A binder for this site on bacterial carbonic anhydrase had to cover a mostly helical surface where apolar side chains lay among lysine, arginine and glutamate. Those long charged residues posed a double problem, since their tips needed water or a polar partner while their stems offered greasy surface to pack against.

Target sequence: MRFCTVINCMDGRVQLPVIQYLQNRFNCEYVDVISEPGPNRILAEQTDSTLIASILSRLTISVDKHQSRQIAVVGHHDCAGNPVSKETQLEHLHKAVQFIARRYPEHTVIGLWVDENWRVEEVC

Starting antibody Fv: VH: QVQLQQSGPRLVRPSQTLSLTCAISGDSVSADDVDWSWIRQSPSRGLEWLGRTTLFPELLNDYAVSVKSRITVNPDTSRNQFTLQLNSVTPEDTALYYCAREPWKTDDFDIWGQGTLVTVSS VL: QSALTQPASVSGSPGQSITISCTGTSSDSLPYYFVSWYQQHPDKAPKVLLYEDSKRASGVSSRFSGSKSGNTASLTISGLQAEDQADYHCSSYITGLGDVFGGGTKLTVL

Folding the sequences together gives this model.
């Protein structure tokens, strides 16, 4: 059994596209999901340390118990939890990916953008 | 105002363990938004990050590949400090050693200790 | 040898602008990673000037600016002053390597 992990928005429109992309991209059978409203903003702005600690704790469970070695962070079009321009969301995504990568230095960490057609692009 | 004060011996013999301490004032080693790092500097290698420790939410250490087999960084909440131990030193470990604060928000080294020149020789 | 390459030295006259480059040496290089810049005077610890390629740290003069294009980050110092004479270091976290510093650039103000 092969697991990967995604820190994804709770938005229902991005769940299946992201899971399907990651199963193919990482050749994993299962995708552990850590869900927040606008997780790229949360991890980039660093204004709620308790929430960040909860995200990291759940990520550590996926890494330690499921042996996940590949992690994705998601931003998407029309995100209620991060209602800013695509350019700003991508800046947040870049910061979020770097933050996660520093804490999981032996893991693959990527950033995904889901566009207005609900198609997934790997952007960092 | 956050300050980092370093202490430890300045001369270490080859094959021994280099041990340094970084005392923190104005912040906590267990703070929920920073990591704590050791960095060294030598004329031949320049600035070289050695490792970091993070206490929140759980203890997590990360070490540079070049020293991973020999290094330990330990936080101490009771004394509000963190230490560097580098085992089996050689003259190549002679350097100016710094501790530094690494905020999560900026991912940079925003506050540095005063530096400790450690010489490894017989 | 570092994954980040800087010129060993640069020089300029008071009032001029100078630019210090920081170039990644591999395909895992700077387009995907944020760059920070540090100033170091003799016998002093480094001091952060910029983070996230171009954002100034608290208290840093607007004479210091940064940019990144492709695989090269740049620190620009405008209105050069005598106290700008120092060593300058770039740094970035690079997947597989950890935190990496460039070799440093000695700035001489003539």
């Amino acid at each position: 059994m092969r697991f990967c992990t995604v820190i994804n928005c709770m938005d229902g429109r991005v769940q299946l596209p992201v899971i399907q992309y990651l199963q193919n991209r990482f050749n994993c059978e299962y995708v552990d999901v850590i869900s927040e409203p606008g997780p790229n903003r949360i991890l980039a702005e660093q204004t709620d340390s308790t929430l960040i600690a909860s995200i990291l704790s759940r990520l550590t469970i996926s890494v330690d118990k499921h042996q996940s070695r590949q992690i994705a962070v998601v931003g998407h079009h029309d995100c209620a939890g991060n209602p800013v321009s695509k350019e700003t969301q991508l800046e947040h995504l870049h910061k979020a990916v770097q933050f996660i990568a520093r804490r999981y230095p032996e893991h693959t960490v990527i950033g995904l953008w889901v566009d207005e057609n609900w198609r997934v692009e790997e952007v960092c | 105002q956050v300050q980092l004060q370093q202490s430890g011996p300045r001369l270490v013999r080859p094959s021994q363990t280099l041990s340094l301490t970084c005392a923190i004032s104005g912040d906590s080693v267990s703070a929920d938004d920073v990591d704590w790092s050791w960095i060294r500097q030598s004329p031949s290698r320049g600035l070289e990050w050695l490792g970091r420790t993070t206490l929140f939410p759980e203890l997590l250490n990360d070490y540079a590949v070049s020293v991973k087999s020999r290094i330990t960084v330990n936080p101490d909440t009771s004394r509000n400090q963190f230490t560097l131990q580098l085992n089996s030193v050689t003259p190549e470990d002679t350097a100016l050693y710094y501790c530094a604060r690494e905020p999560w928000k900026t991912d940079d080294f925003d506050i540095w200790g005063q530096g400790t020149l450690v010489t490894v020789s017989s | 040898q570092s994954a980040l390459t800087q010129p060993a030295s640069v020089s300029g006259s008071p009032g001029q602008s100078i630019t210090i480059s920081c170039t990644g040496t591999s395909s895992d290089s700077l387009p995907y990673y944020f760059v920070s810049w540090y100033q170091q005077h003799p016998d002093k610890a480094p001091k952060v000037l910029l983070y996230e390629d171009s954002k100034r740290a608290s208290g840093v003069s607007s004479r210091f600016s940064g940019s990144k294009s492709g695989n090269t980050a740049s620190l620009t110092i405008s209105g050069l002053q005598a106290e700008d004479q120092a060593d300058y270091h770039c740094s970035s976290y690079i997947t597989g390597l950890g935190d990496v510093f460039g070799g440093g650039t000695k700035l001489t103000v003539l």

Structures and effects on binding alike were computed, from a model's assessment of each interface, and none was measured. Numbering is sequential along each chain. Binder residues carry VH or VL, and the rest are the target's. Each mutation was made on the best design so far, the template.

The VL F34Q mutant was predicted to bind worse. In CDR-L1, the phenylalanine had lain against H94, K95 and Q98, with a backbone hydrogen bond to Q98. Glutamine only grazed the last two. VL Y32 picked up H94, but that apparently could not replace a broad ring on this helix.

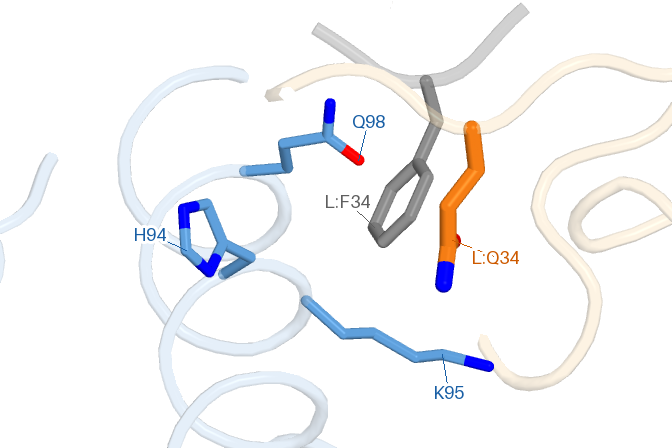
VL F34Q beside target H94, K95 and Q98, with the old side chain gray, the new one orange and the target residues blue. Each close-up shows one of several predicted models, with close polar atoms joined by dashes; only those that persist from model to model count as bonds in the text.

My reading of the prediction was that VL Y33Q left binding unchanged. Both side chains at this neighbouring CDR-L1 position merely brushed Q98, so there was probably little to lose. Elsewhere VH W104 came away from I52. The mutation was not kept.

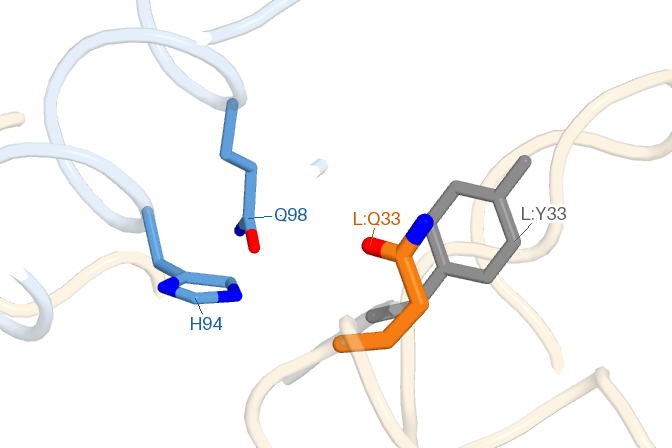
VL Y33Q with target H94 and Q98.

VL Y33N moved predicted binding essentially nowhere. Asparagine skimmed Q98 just as tyrosine had. The backbone hydrogen bond between VL F34 and Q98 disappeared without evident cost, suggesting that the phenylalanine mattered chiefly for its packing.

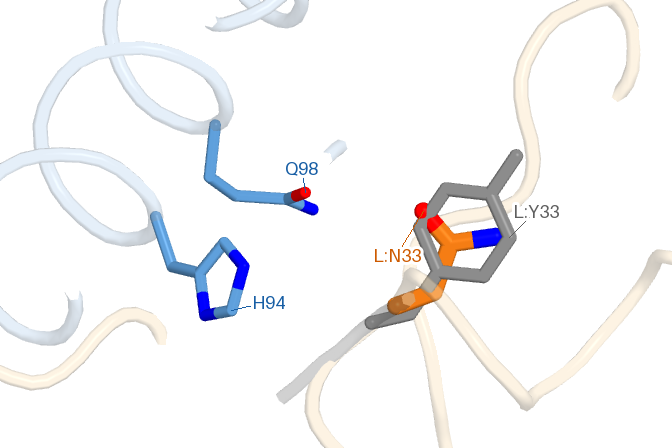
VL Y33N with target H94 and Q98.

What VH K105R did to modelled binding was leave it as it was. This CDR-H3 position exchanged packing against Q46 for a backbone hydrogen bond to K95. It looked like an even trade between two long cations, and the lysine stayed.

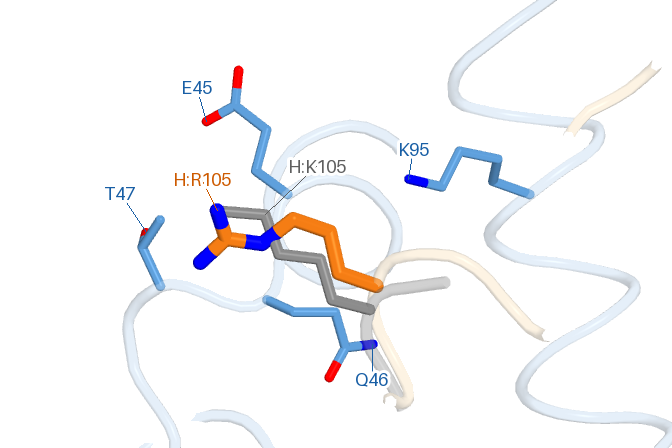
VH K105R with target E45, Q46, T47 and K95.

Carrying VH P57A, the modelled complex appeared about as stable as the template. The CDR-H2 proline had rested on A53 and L56, whereas alanine found no lasting partner. Other residues may have compensated, as VH L59 met T60, VH L60 met Y104 and VH W104 took over L56. Proline was retained.

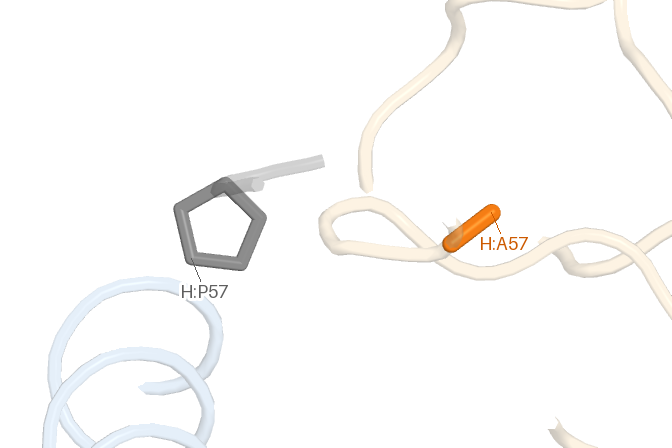
VH P57A, with the old binder laid onto the new pose and no target residue near enough to draw.

In CDR-L3, VL S92Y did not appreciably alter predicted affinity. Neither serine nor tyrosine engaged the target steadily. VH W104 shifted from Q46 to L56, VH E58 approached the like-charged D64, and VL F34 lost its backbone bond to Q98, all to no net effect.

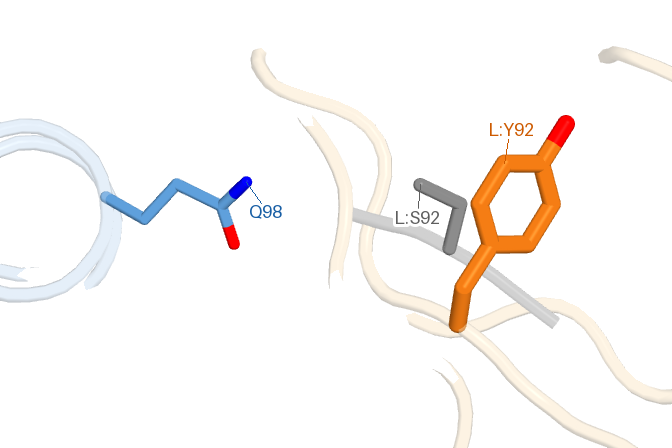
VL S92Y with target Q98.

The VL S92T mutant was also expected to bind about equally. Threonine added a methyl group but no stable contact, and the rest of the interface held. This position seemed to contribute little directly, and it remained serine.

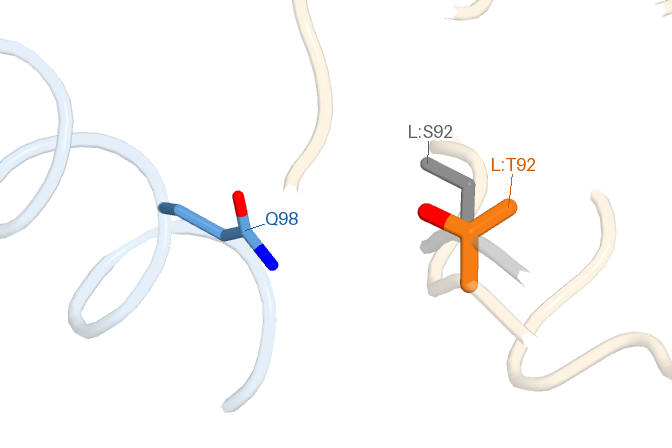
VL S92T with target Q98.

I took from the model that VH F56Y left binding unchanged. The CDR-H2 ring kept A53 and added packing against S49 and a backbone hydrogen bond to R103. The contacts did not explain why these additions brought no benefit, and the template stood.

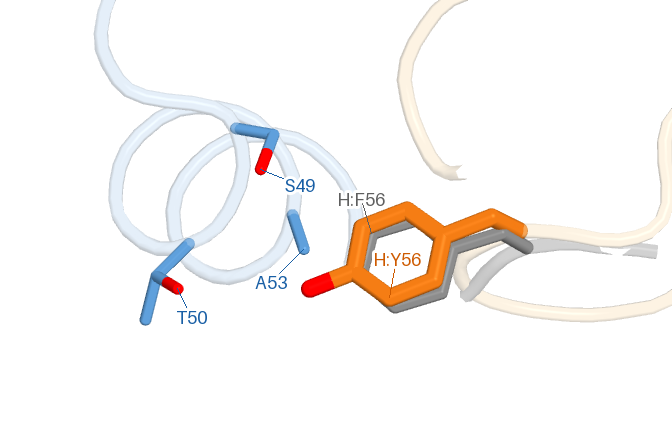
VH F56Y with target S49, T50 and A53.

VL F34G pushed predicted binding downward. Removing the side chain gave up H94, K95 and the backbone bond to Q98, leaving only a glancing touch on Q98. Glycine may also have loosened the loop, but the missing aromatic surface was the simplest explanation covering both glycine and glutamine.

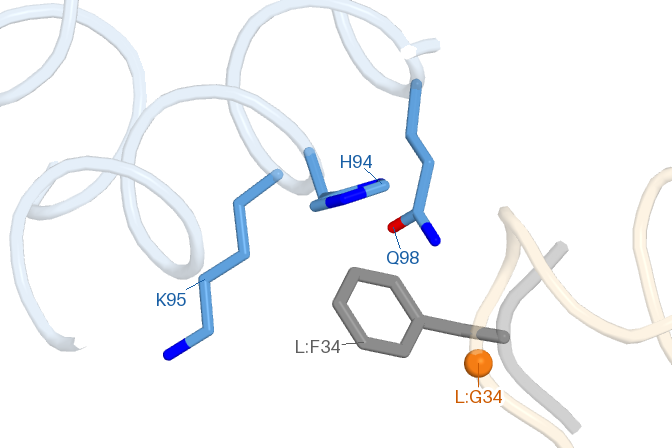
VL F34G with target H94, K95 and Q98.

What VH L60K did to computed binding was strengthen it, and this mutant became the template. In CDR-H2, leucine had leaned on R103, whereas lysine hydrogen-bonded to its backbone. Carbonyls at the end of a helix often lack partners, so an ammonium group plausibly suited the spot.

The surroundings shifted too. VH W104 moved from Q46 to L56, the backbone bond to Q98 passed from VL F34 to VL Y32, VH D32 stopped packing against S49, and VH E58 neared D64.

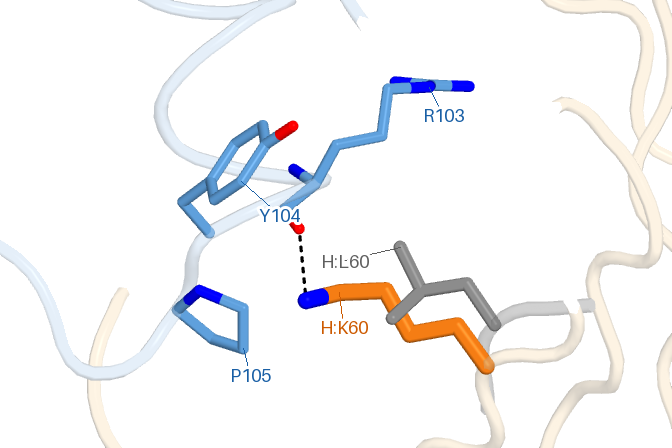
VH L60K with target R103, Y104 and P105.

With VL E52K, the predicted complex appeared far less stable than the template. The CDR-L2 glutamate had lain against K95 and formed a salt bridge with it. The mutant could not be placed reliably on the target, so its contacts were unknown. I inferred that reversing the charge turned attraction into repulsion.

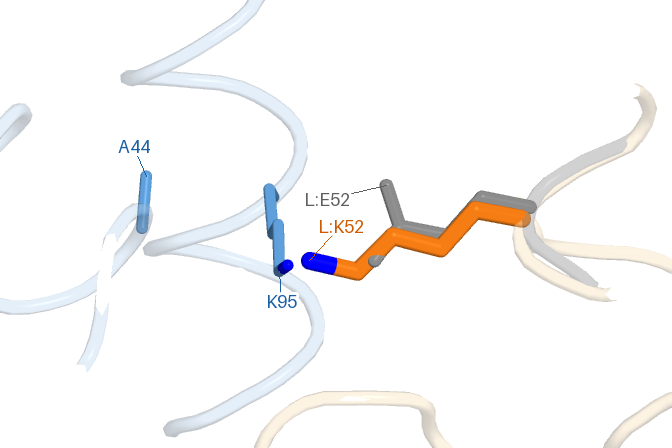
VL E52K laid onto the template's pose, with target A44 and K95.

Within CDR-H3, VH E102L increased predicted affinity and was carried forward. A salt bridge to R102 gave way to leucine packing against that arginine. VH R52 also gained packing on R102 and a hydrogen bond to its backbone, while VH D32 settled back against S49 and VH W104 left I52 and L56. With VH D107 and VL D99 available to pair with R102, a third carboxylate may have cost more to desolvate than it returned.

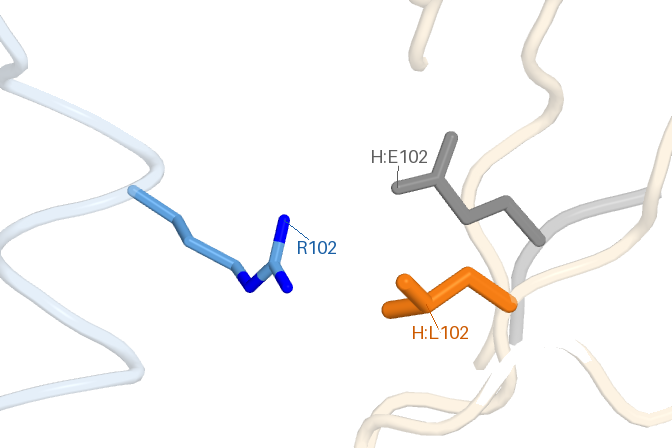
VH E102L with target R102.

The VL Y93F mutant was predicted to bind about as well as the template, and was not kept. The CDR-L3 ring still covered A101 and R102 and now reached Q98, against which VH D107 no longer packed. The hydroxyl seemed dispensable here.

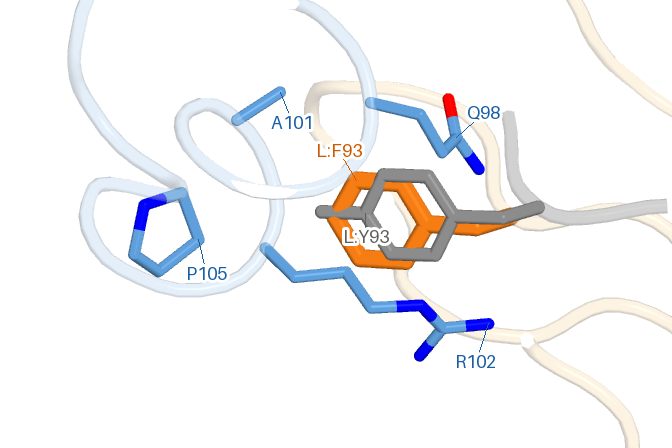
VL Y93F with target Q98, A101, R102 and P105.

As I read the prediction, VL Y93D weakened binding greatly. Aspartate lost A101 and scarcely reached R102, and VH D107 let go of Q98. Gains elsewhere, including VL Y32 and VL F34 contacts with Q98, did not make up for this. Given that phenylalanine was tolerated, the position appeared to need the ring, and a short acid was no substitute even beside an arginine.

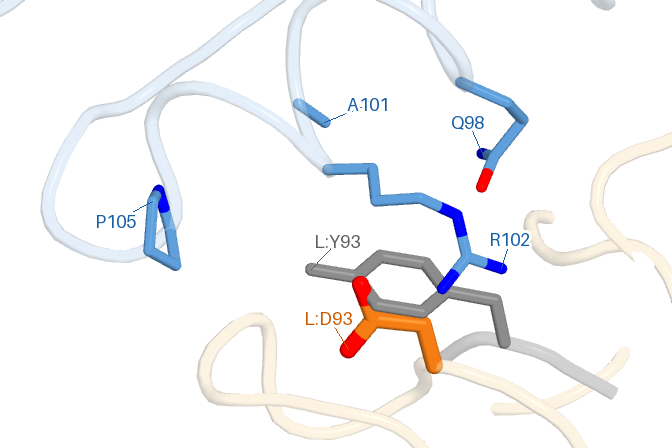
VL Y93D with target Q98, A101, R102 and P105.

VL Y32R pushed modelled binding upward and joined the template. The CDR-L1 tyrosine had rested against C124, whereas arginine hydrogen-bonded to the backbone of V109, in a strand. Alongside it, VL Y33 settled onto Q98 and A101, and VL F34 recovered its backbone bond to Q98, although VH R52 lost its packing and hydrogen bond with R102. A long donor reaching the strand may have seated the whole loop better.

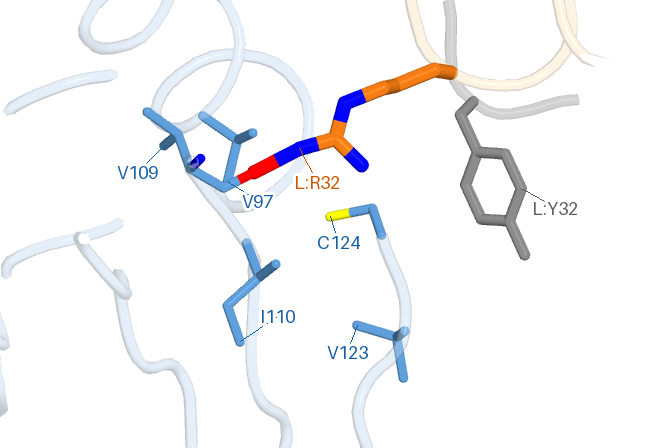
VL Y32R with target V97, V109, I110, V123 and C124.

What VH D35E did to predicted binding was weaken it. One extra methylene moved this CDR-H1 acid from a salt bridge with R103 to packing and pairing with R102. Meanwhile VH F56 lost S49, VH P57 lost A53 and VL R32 lost its bond to V109. I suspected that crowding another acid onto R102 disturbed the wider fit.

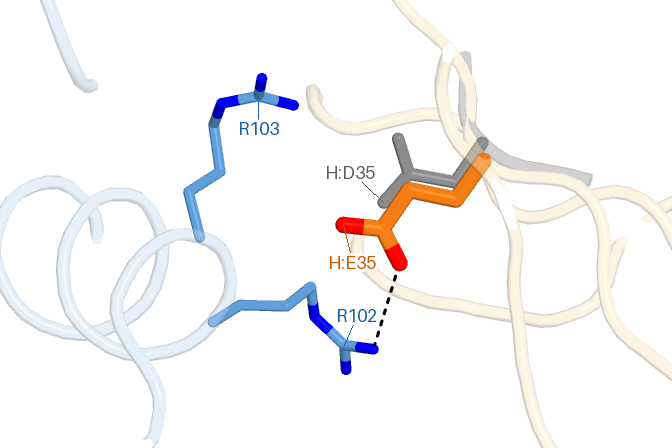
VH D35E with target R102 and R103.

Carrying VH D107G, the modelled complex appeared more stable than the template, and the mutation was kept. The CDR-H3 aspartate had packed against Q98 and R102, hydrogen-bonding to the first and forming a salt bridge with the second. Glycine made just a backbone hydrogen bond to R102. VH R52 regained packing on R102 and VH K105 on Q46, while R103 lost its salt bridge with VH D35 and its contact with VH W104. Contacts alone did not explain the gain, though less crowding or a freer backbone might have helped.

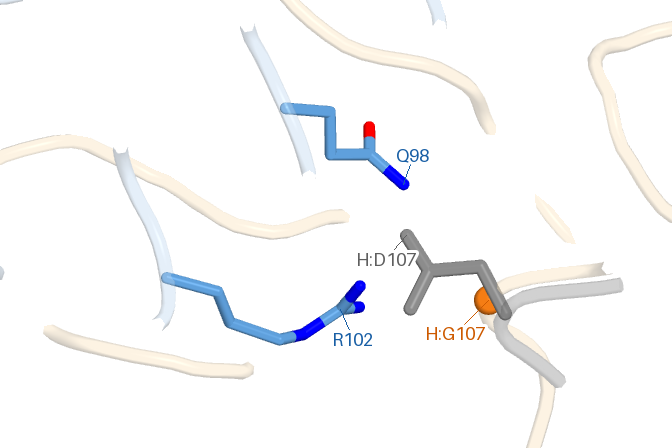
VH D107G with target Q98 and R102.

The best design overall combined VH L60K/E102L/D107G with VL Y32R, and was predicted to bind far better than the start, with a confidently modelled interface.

Final sequence: VH: QVQLQQSGPRLVRPSQTLSLTCAISGDSVSADDVDWSWIRQSPSRGLEWLGRTTLFPELKNDYAVSVKSRITVNPDTSRNQFTLQLNSVTPEDTALYYCARLPWKTGDFDIWGQGTLVTVSS VL: QSALTQPASVSGSPGQSITISCTGTSSDSLPRYFVSWYQQHPDKAPKVLLYEDSKRASGVSSRFSGSKSGNTASLTISGLQAEDQADYHCSSYITGLGDVFGGGTKLTVL

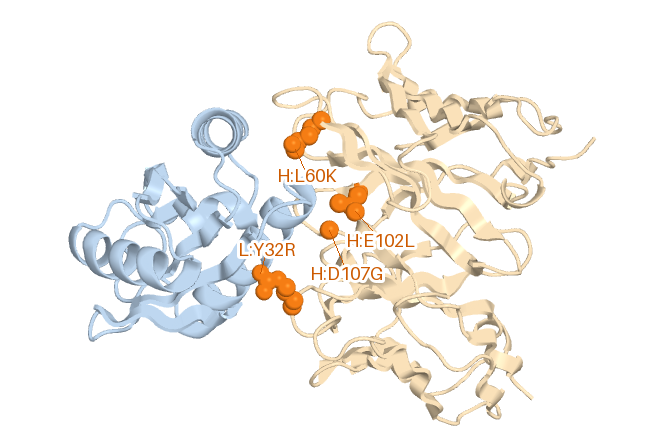
The final complex, with the target pale blue, the binder pale orange and the changes VH L60K/E102L/D107G and VL Y32R as orange spheres.

The predictions favored aromatic rings along the helix running through H94 to R102, with phenylalanine at VL 34 and either tyrosine or phenylalanine at VL 93, plus glutamate at VL 52 facing K95. They also favored long basic side chains able to reach target backbone, namely arginine at VL 32 by V109 and lysine at VH 60 by R103, although that lysine only packed against R103 in the final model. Around R102 they preferred leucine at VH 102 and glycine at VH 107, leaving VL D99 to supply the salt bridge.

VL 33, VL 92, VH 56, VH 57 and VH 105 tolerated the substitutions tried. The changes to avoid, by these predictions, were stripping the ring from VL 34 or VL 93, putting a positive charge at VL 52, and lengthening the acid at VH 35. For R102, close packing with one acidic partner was favored over a cluster of carboxylates.